# Designing a minibinder against acetyl-CoA carboxylase

A proline sat in the middle of the binding site, its ring exposed on a strand of the target, acetyl-CoA carboxylase from Lactobacillaceae. The structures and binding effects described here were all predicted by computer, with nothing measured in a laboratory.

Target sequence: MIDEQAETKLILTRLAPLFTAQWHCQYRIDVINNPYGAAINFFLDIRRTHHRERSIPLHTVATQDLEVLERIVWGIRQETALTLNFVNFGHVRWPHSQRWIH

Starting minibinder, 86 residues: SEILTEDEKYQIIRLYIEGNFLRDKGKYYVLDGKIISGEKAERIVSKAAAKILKKIEKKNMTFEELIAFLENNEDIILEILLELLQ

Structure prediction before any mutation:
Amino acid sequence: MIDEQAETKLILTRLAPLFTAQWHCQYRIDVINNPYGAAINFFLDIRRTHHRERSIPLHTVATQDLEVLERIVWGIRQETALTLNFVNFGHVRWPHSQRWIH
Amino acid sequence: SEILTEDEKYQIIRLYIEGNFLRDKGKYYVLDGKIISGEKAERIVSKAAAKILKKIEKKNMTFEELIAFLENNEDIILEILLELLQ
Repeated sequence: MIDEQAETKLILTRLAPLFTAQWHCQYRIDVINNPYGAAINFFLDIRRTHHRERSIPLHTVATQDLEVLERIVWGIRQETALTLNFVNFGHVRWPHSQRWIH
Repeated sequence: SEILTEDEKYQIIRLYIEGNFLRDKGKYYVLDGKIISGEKAERIVSKAAAKILKKIEKKNMTFEELIAFLENNEDIILEILLELLQ
């Protein structure tokens, strides 16, 4: 059983010291569905002009249950204004909000 | 920052490789300019992460220390990945 609050807290705890609001950097949270590992991977992507993009691993959530993921993502969105980028989810909706995953 | 468990180290190393060495193209992955299947990518990442974990096994490391280690040793990581591609 996934402890959704603990997963959210871990992601945010790891994220906080990595994010600095600098005008030369673009920050994004990548949420990547890995069907081969049956898990969802969370990264902080940091892009600076003329530099290679850094993808700093935050956490792997050992589920692909969209209801669980929706609640984790909601918790993250309450604490950060960073853009979330969803990869490899296809064209599907969040089960509760019914908004498209994008 | 708290000291990582061995399982946490393994998972972070796996993610680091996935995020910085693999290009996910939806249907396949690209590693060092070579196209590989998702199954092969998963096996390579798992084996590489285990080899890297062995190098730091039982060392007390925080999350930030592990990230710094991985960033400072990307040449070693790539060498391991290329070996596994053969």

That proline, Pro57, was surrounded by Leu15 and Tyr16 from the binder's first helix and Phe63 and Ile67 from its third. Binder glutamates formed salt bridges with the target's Arg14, Arg52 and Arg54. Each mutant was made from, and compared with, the best design so far, called the template.

## L15Y+F63D+E74Q

Of the two, the template and the L15Y+F63D+E74Q mutant, the better predicted binder was the template, by far. The binder's Leu15 and Phe63 had flanked target Pro57, and its Glu74 had paired with Arg52, but the mutant could not be placed reliably. Extra bulk at 15 or a charge at hydrophobic position 63 may have been responsible.

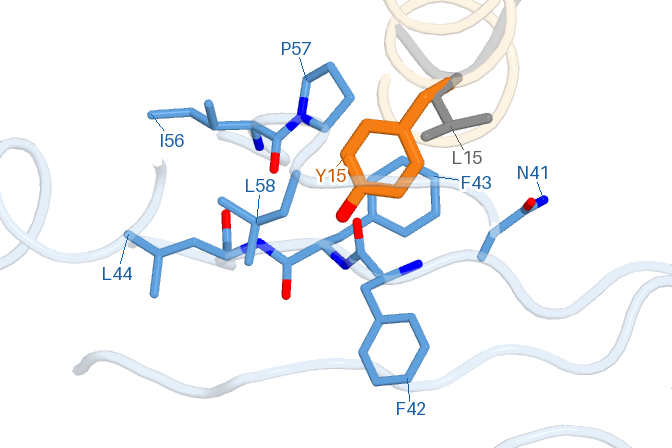
L15Y overlaid on the template's pose, with the old side chain gray, the new one orange and target residues, including Asn41, Phe43 and Pro57, blue. These views use one predicted model apiece and draw its polar contacts as dashes; some don't hold up in repeat predictions, and the text doesn't count them.

## D24S+E42N+F63A

With D24S+E42N+F63A included, the binder was expected to underperform the template. Its Phe63 had covered the target's Arg14, Leu18 and Pro57, Glu42 had rested against target Tyr36, and Asp24 had grazed the site from a loop. None of the new side chains kept a stable contact. Losing the aromatic ring was a plausible cause, though it was not tested alone.

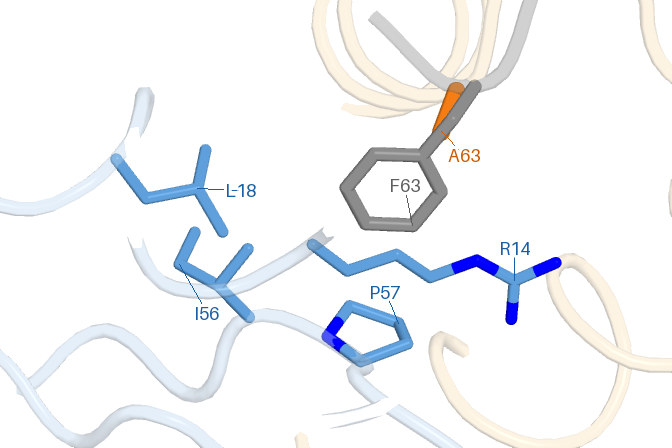
F63A beside the target's Arg14, Leu18, Ile56 and Pro57.

## E74D

For predicted binding, E74D was neutral. The shorter aspartate on the third helix preserved the salt bridge to target Arg52, so either acid apparently could reach. The template kept its glutamate.

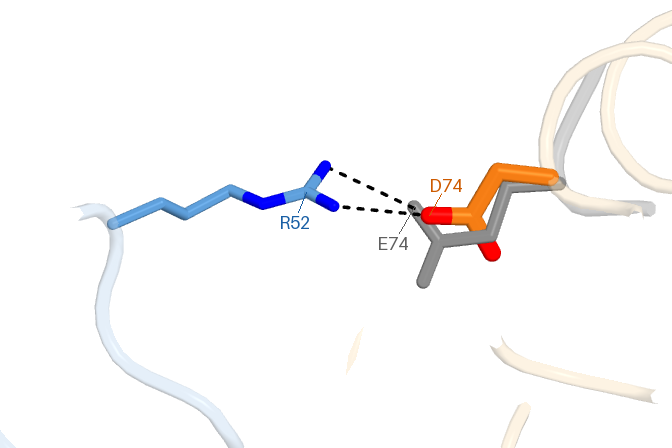
E74D beside the target's Arg52.

## Y16A+G19S+D24E

Y16A+G19S+D24E was evaluated for its effect on binding, and the computed call was strongly unfavorable. Binder Tyr16 had leaned on target Pro57, and Gly19 had made a backbone hydrogen bond to target Ser55. No dependable pose emerged for the mutant. Removing the ring or crowding the glycine's close approach could have explained this, though the loop replacement could not be excluded.

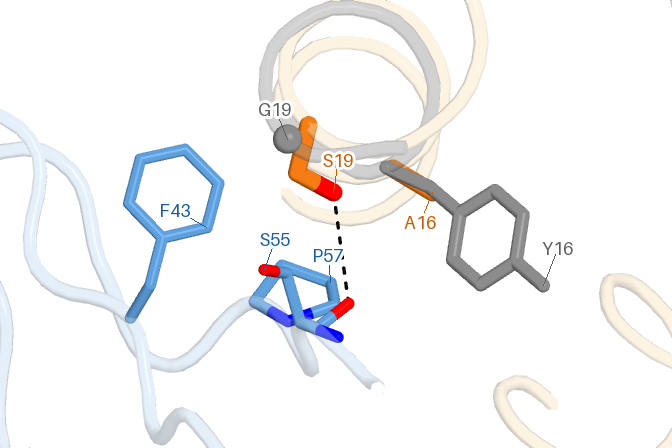
G19S and Y16A with the target's Phe43, Ser55 and Pro57.

## E74A

My read on E74A was probably no real difference in predicted affinity. Alanine gave up the salt bridge to target Arg52, suggesting that this pairing contributed little, as is common when water competes for charged groups.

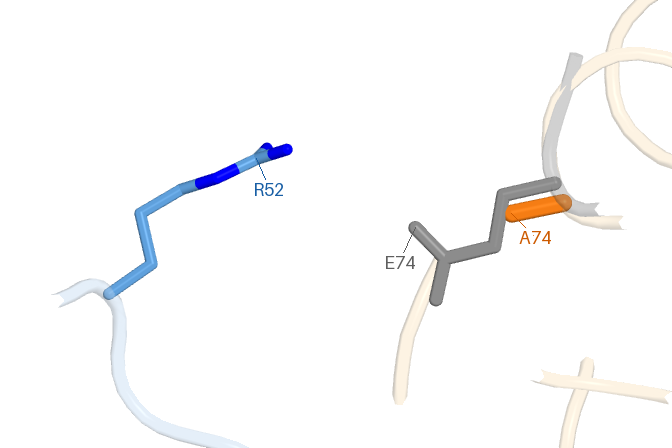
E74A with the target's Arg52.

## G38K

Between the template and G38K, the prediction favored the template. Gly38, on the binder's second helix, had only brushed target Tyr36, whereas lysine lay against it. The added contact did not explain the loss.

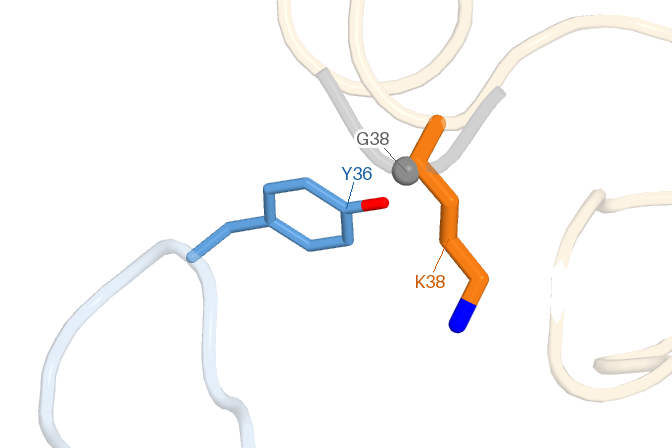
G38K next to the target's Tyr36.

## Q11E

As long as Q11E was included, the binder was predicted to outbind the template. Gln11, on the first helix, had scarcely reached target Thr60. Glutamate formed a salt bridge with the target's Arg14, nestled against His59, and hydrogen-bonded to both His59 and the Thr60 backbone. A negative charge of nearly unchanged size apparently suited this basic patch.

Elsewhere, binder Ile12 met target Arg14, while binder Tyr29 and Glu42 gained hydrogen bonds to Asn34. This mutant became the template.

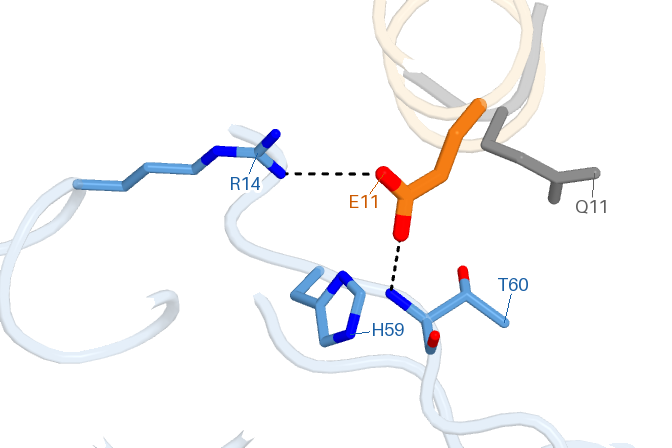
Q11E among the target's Arg14, His59 and Thr60.

## L15F+Y29V+E64S

For modelled binding, L15F+Y29V+E64S was highly detrimental. Phe15 touched the target's Thr60 but lacked leucine's contacts with Phe43 and His59, and binder Glu11 lost hold of Arg14 and His59. Val29 could not keep the hydrogen bond to target Asn34, and Ser64 hardly reached target Pro17. Any of these could have contributed.

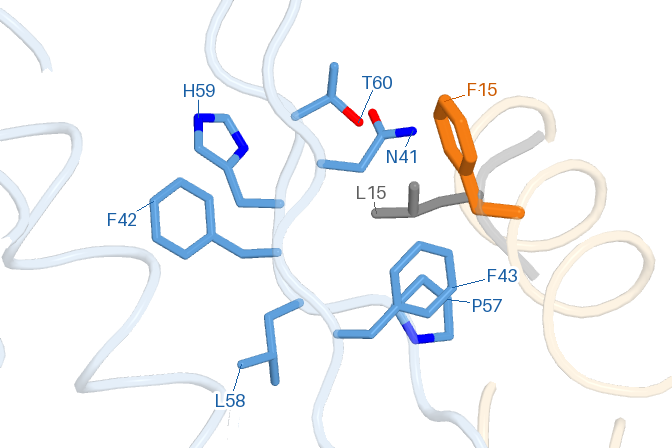
L15F with the target's Asn41, Phe43, Pro57, His59 and Thr60.

## L15I+E18R+E74W

When L15I+E18R+E74W was evaluated, the predicted effect was strongly unfavorable. Ile15 retained the target's Asn41, Phe43 and Pro57 but lost His59. Arg18 dropped the hydrogen bond to target Asn41, and Trp74 lay against Arg52 in place of a salt bridge. The binder's Glu8 and Glu11 also parted from Arg14. Since position 74 had tolerated other replacements, the first helix was the likelier source of trouble.

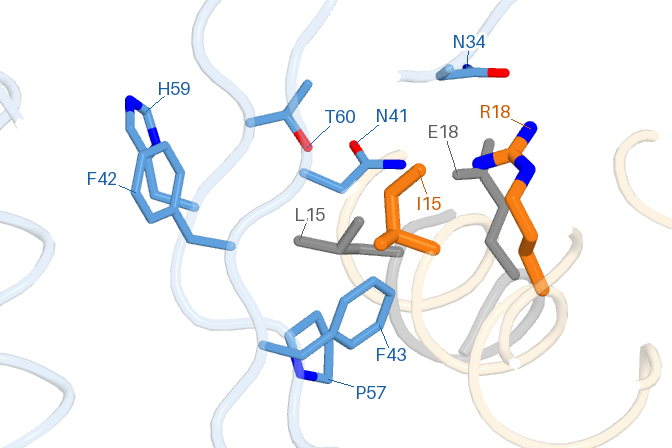
L15I and E18R facing the target's Asn34, Asn41, Phe43, Pro57 and His59.

## E11P+I12N+I67Y

I read E11P+I12N+I67Y as probably a large loss in predicted affinity. The replacements removed Glu11's polar network, Ile12's contact with target Arg14 and Ile67's fit against target Ile56 and Pro57. No convincing complex was found, so the cause remained uncertain, although proline can disrupt a helix and tyrosine needs more room than isoleucine.

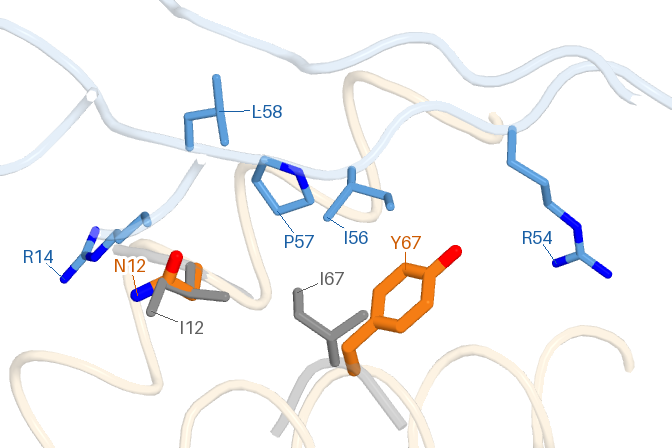
I67Y and I12N with the target's Arg14, Arg54, Ile56 and Pro57.

## K25R+F63W+E71L

Of the template and K25R+F63W+E71L, neither was the better predicted binder. Trp63 spread across the target's Arg14, Leu18, Ile56 and Leu58 and hydrogen-bonded to the Pro57 backbone. Arg25 lost the loop lysine's contacts, including salt bridges to target Asp30, Asp45 and Glu53. Leu71 gave up the bridge to target Arg54, which binder Glu74 took over.

The pose shifted, and binder Glu8 and Glu11 lost their bridges to Arg14. Gains may have offset losses, and the template stayed.

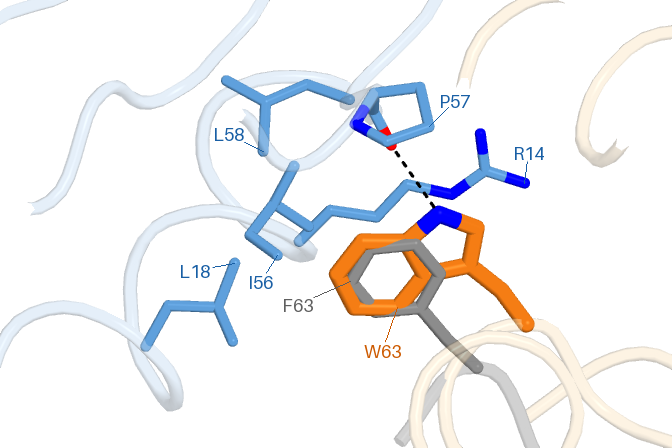
F63W amid the target's Arg14, Leu18, Ile56, Pro57 and Leu58.

## E39P+E42D+F63L

Carrying E39P+E42D+F63L, the binder was expected to fall far short of the template. Pro39 still rested on target Tyr36, but the shorter Asp42 lost both that ring and the hydrogen bond to Asn34. Leu63 kept the target's Arg14 while losing Leu18 and Pro57. Reduced reach at 42, 63 or both seemed the likely problem.

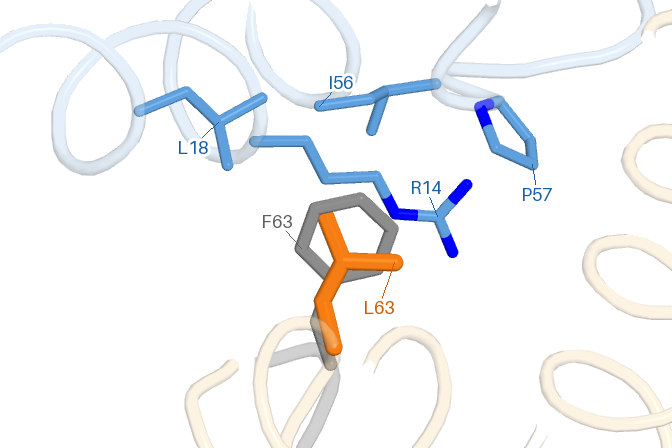
F63L near the target's Arg14, Leu18, Ile56 and Pro57.

## L15F

For predicted binding, L15F alone was severely detrimental. The ring kept leucine's contacts with the target's Asn41, Phe43 and Pro57 but exchanged His59 for Thr60. Binder Glu11 again separated from Arg14 and His59, suggesting that bulk at 15 disturbed the network one helical turn away. This replacement could therefore have accounted for much of the loss in L15F+Y29V+E64S.

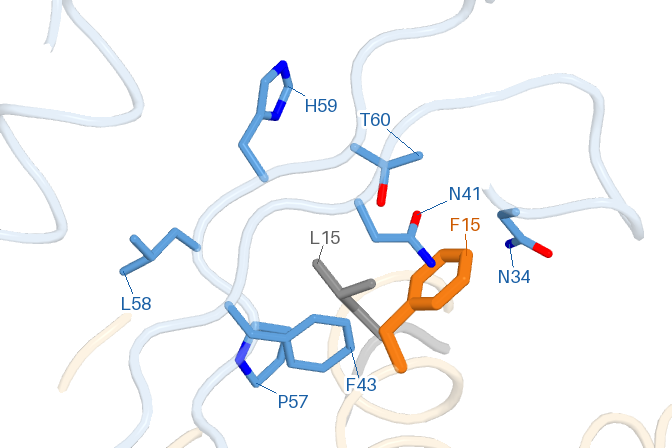
L15F among the target's Asn41, Phe43, Pro57, His59 and Thr60.

## E18F

E18F was evaluated next, and the computed call was strongly favorable. Glu18, on the first helix, had hydrogen-bonded to target Asn41, whereas phenylalanine only skimmed the target's Asn34 and Phe43. Such light contacts did not explain so large a gain. Perhaps the binder no longer paid to strip water from a charge near an aromatic surface. This mutant became the template.

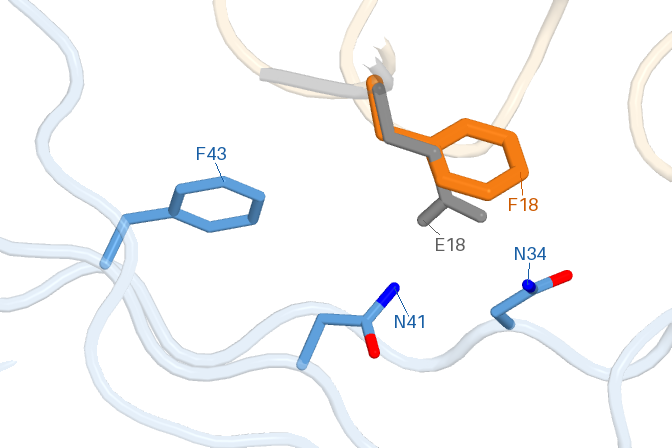
E18F beside the target's Asn34, Asn41 and Phe43.

## E74D, revisited

My read on E74D in this template was again probably no real change in computed affinity. Aspartate maintained the salt bridge to target Arg52, and the replacement was not carried forward.

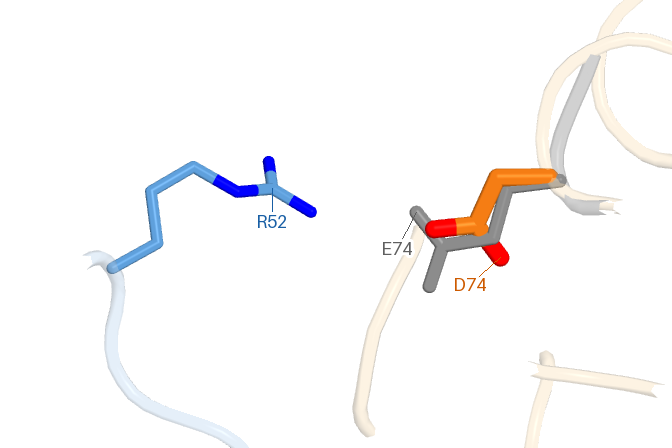
E74D opposite the target's Arg52.

## I12L+E39P+E64L

Of the template and I12L+E39P+E64L, the better predicted binder was the mutant. Leu12 kept the target's Arg14 and also reached Pro57. Pro39 settled against target Tyr36, which glutamate had only grazed, and Leu64 gave target Pro17 a nonpolar partner. Better hydrophobic packing was a reasonable explanation, though no single replacement could be credited. All three were kept.

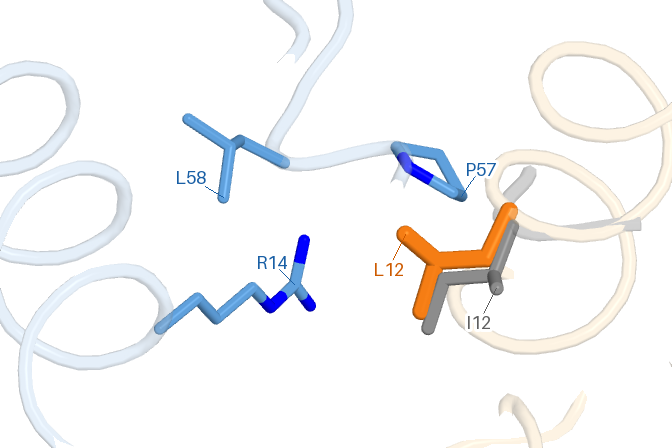
I12L with the target's Arg14, Pro57 and Leu58.

## Q11E+I12L+E18F+E39P+E64L

The best design overall combined these five replacements. It had a confidently modelled interface and was predicted to bind far better than the starting design.

Final sequence: SEILTEDEKYELIRLYIFGNFLRDKGKYYVLDGKIISGPKAERIVSKAAAKILKKIEKKNMTFLELIAFLENNEDIILEILLELLQ

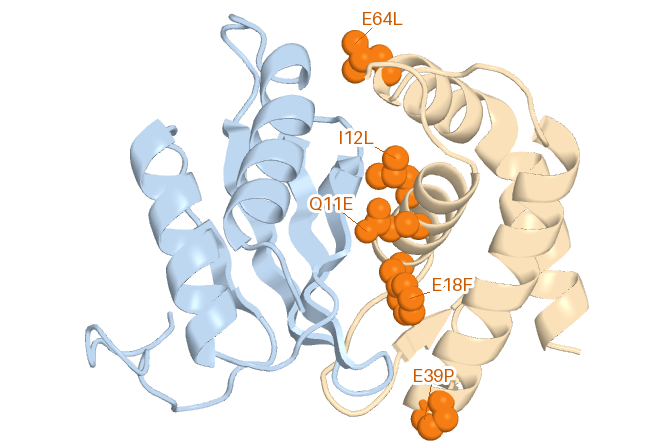
The final complex, with the target pale blue, the binder pale orange and side chains that differ from the start shown as orange spheres.

## What this target wants from a binder

The predictions favored a hydrophobic cluster around target Pro57, built from the binder's Leu12, Leu15, Tyr16, Phe63 and Ile67. Leucine was the preferred side chain at 15, where phenylalanine alone was very costly. Position 63 seemed to need a large aromatic ring, although it was only ever changed alongside other positions.

Beside this cluster, the best-supported choices were glutamate at 11, facing the target's Arg14, His59 and Thr60, and phenylalanine in place of glutamate at 18. Combined replacements gave weaker support to Pro39 and Leu64, and to keeping Gly19 and Glu42. Position 74 was permissive, even without its salt bridge.

The predictions argued against extra bulk at 15 and lysine at 38 and, less directly, against small or charged side chains at 63 and proline at 11.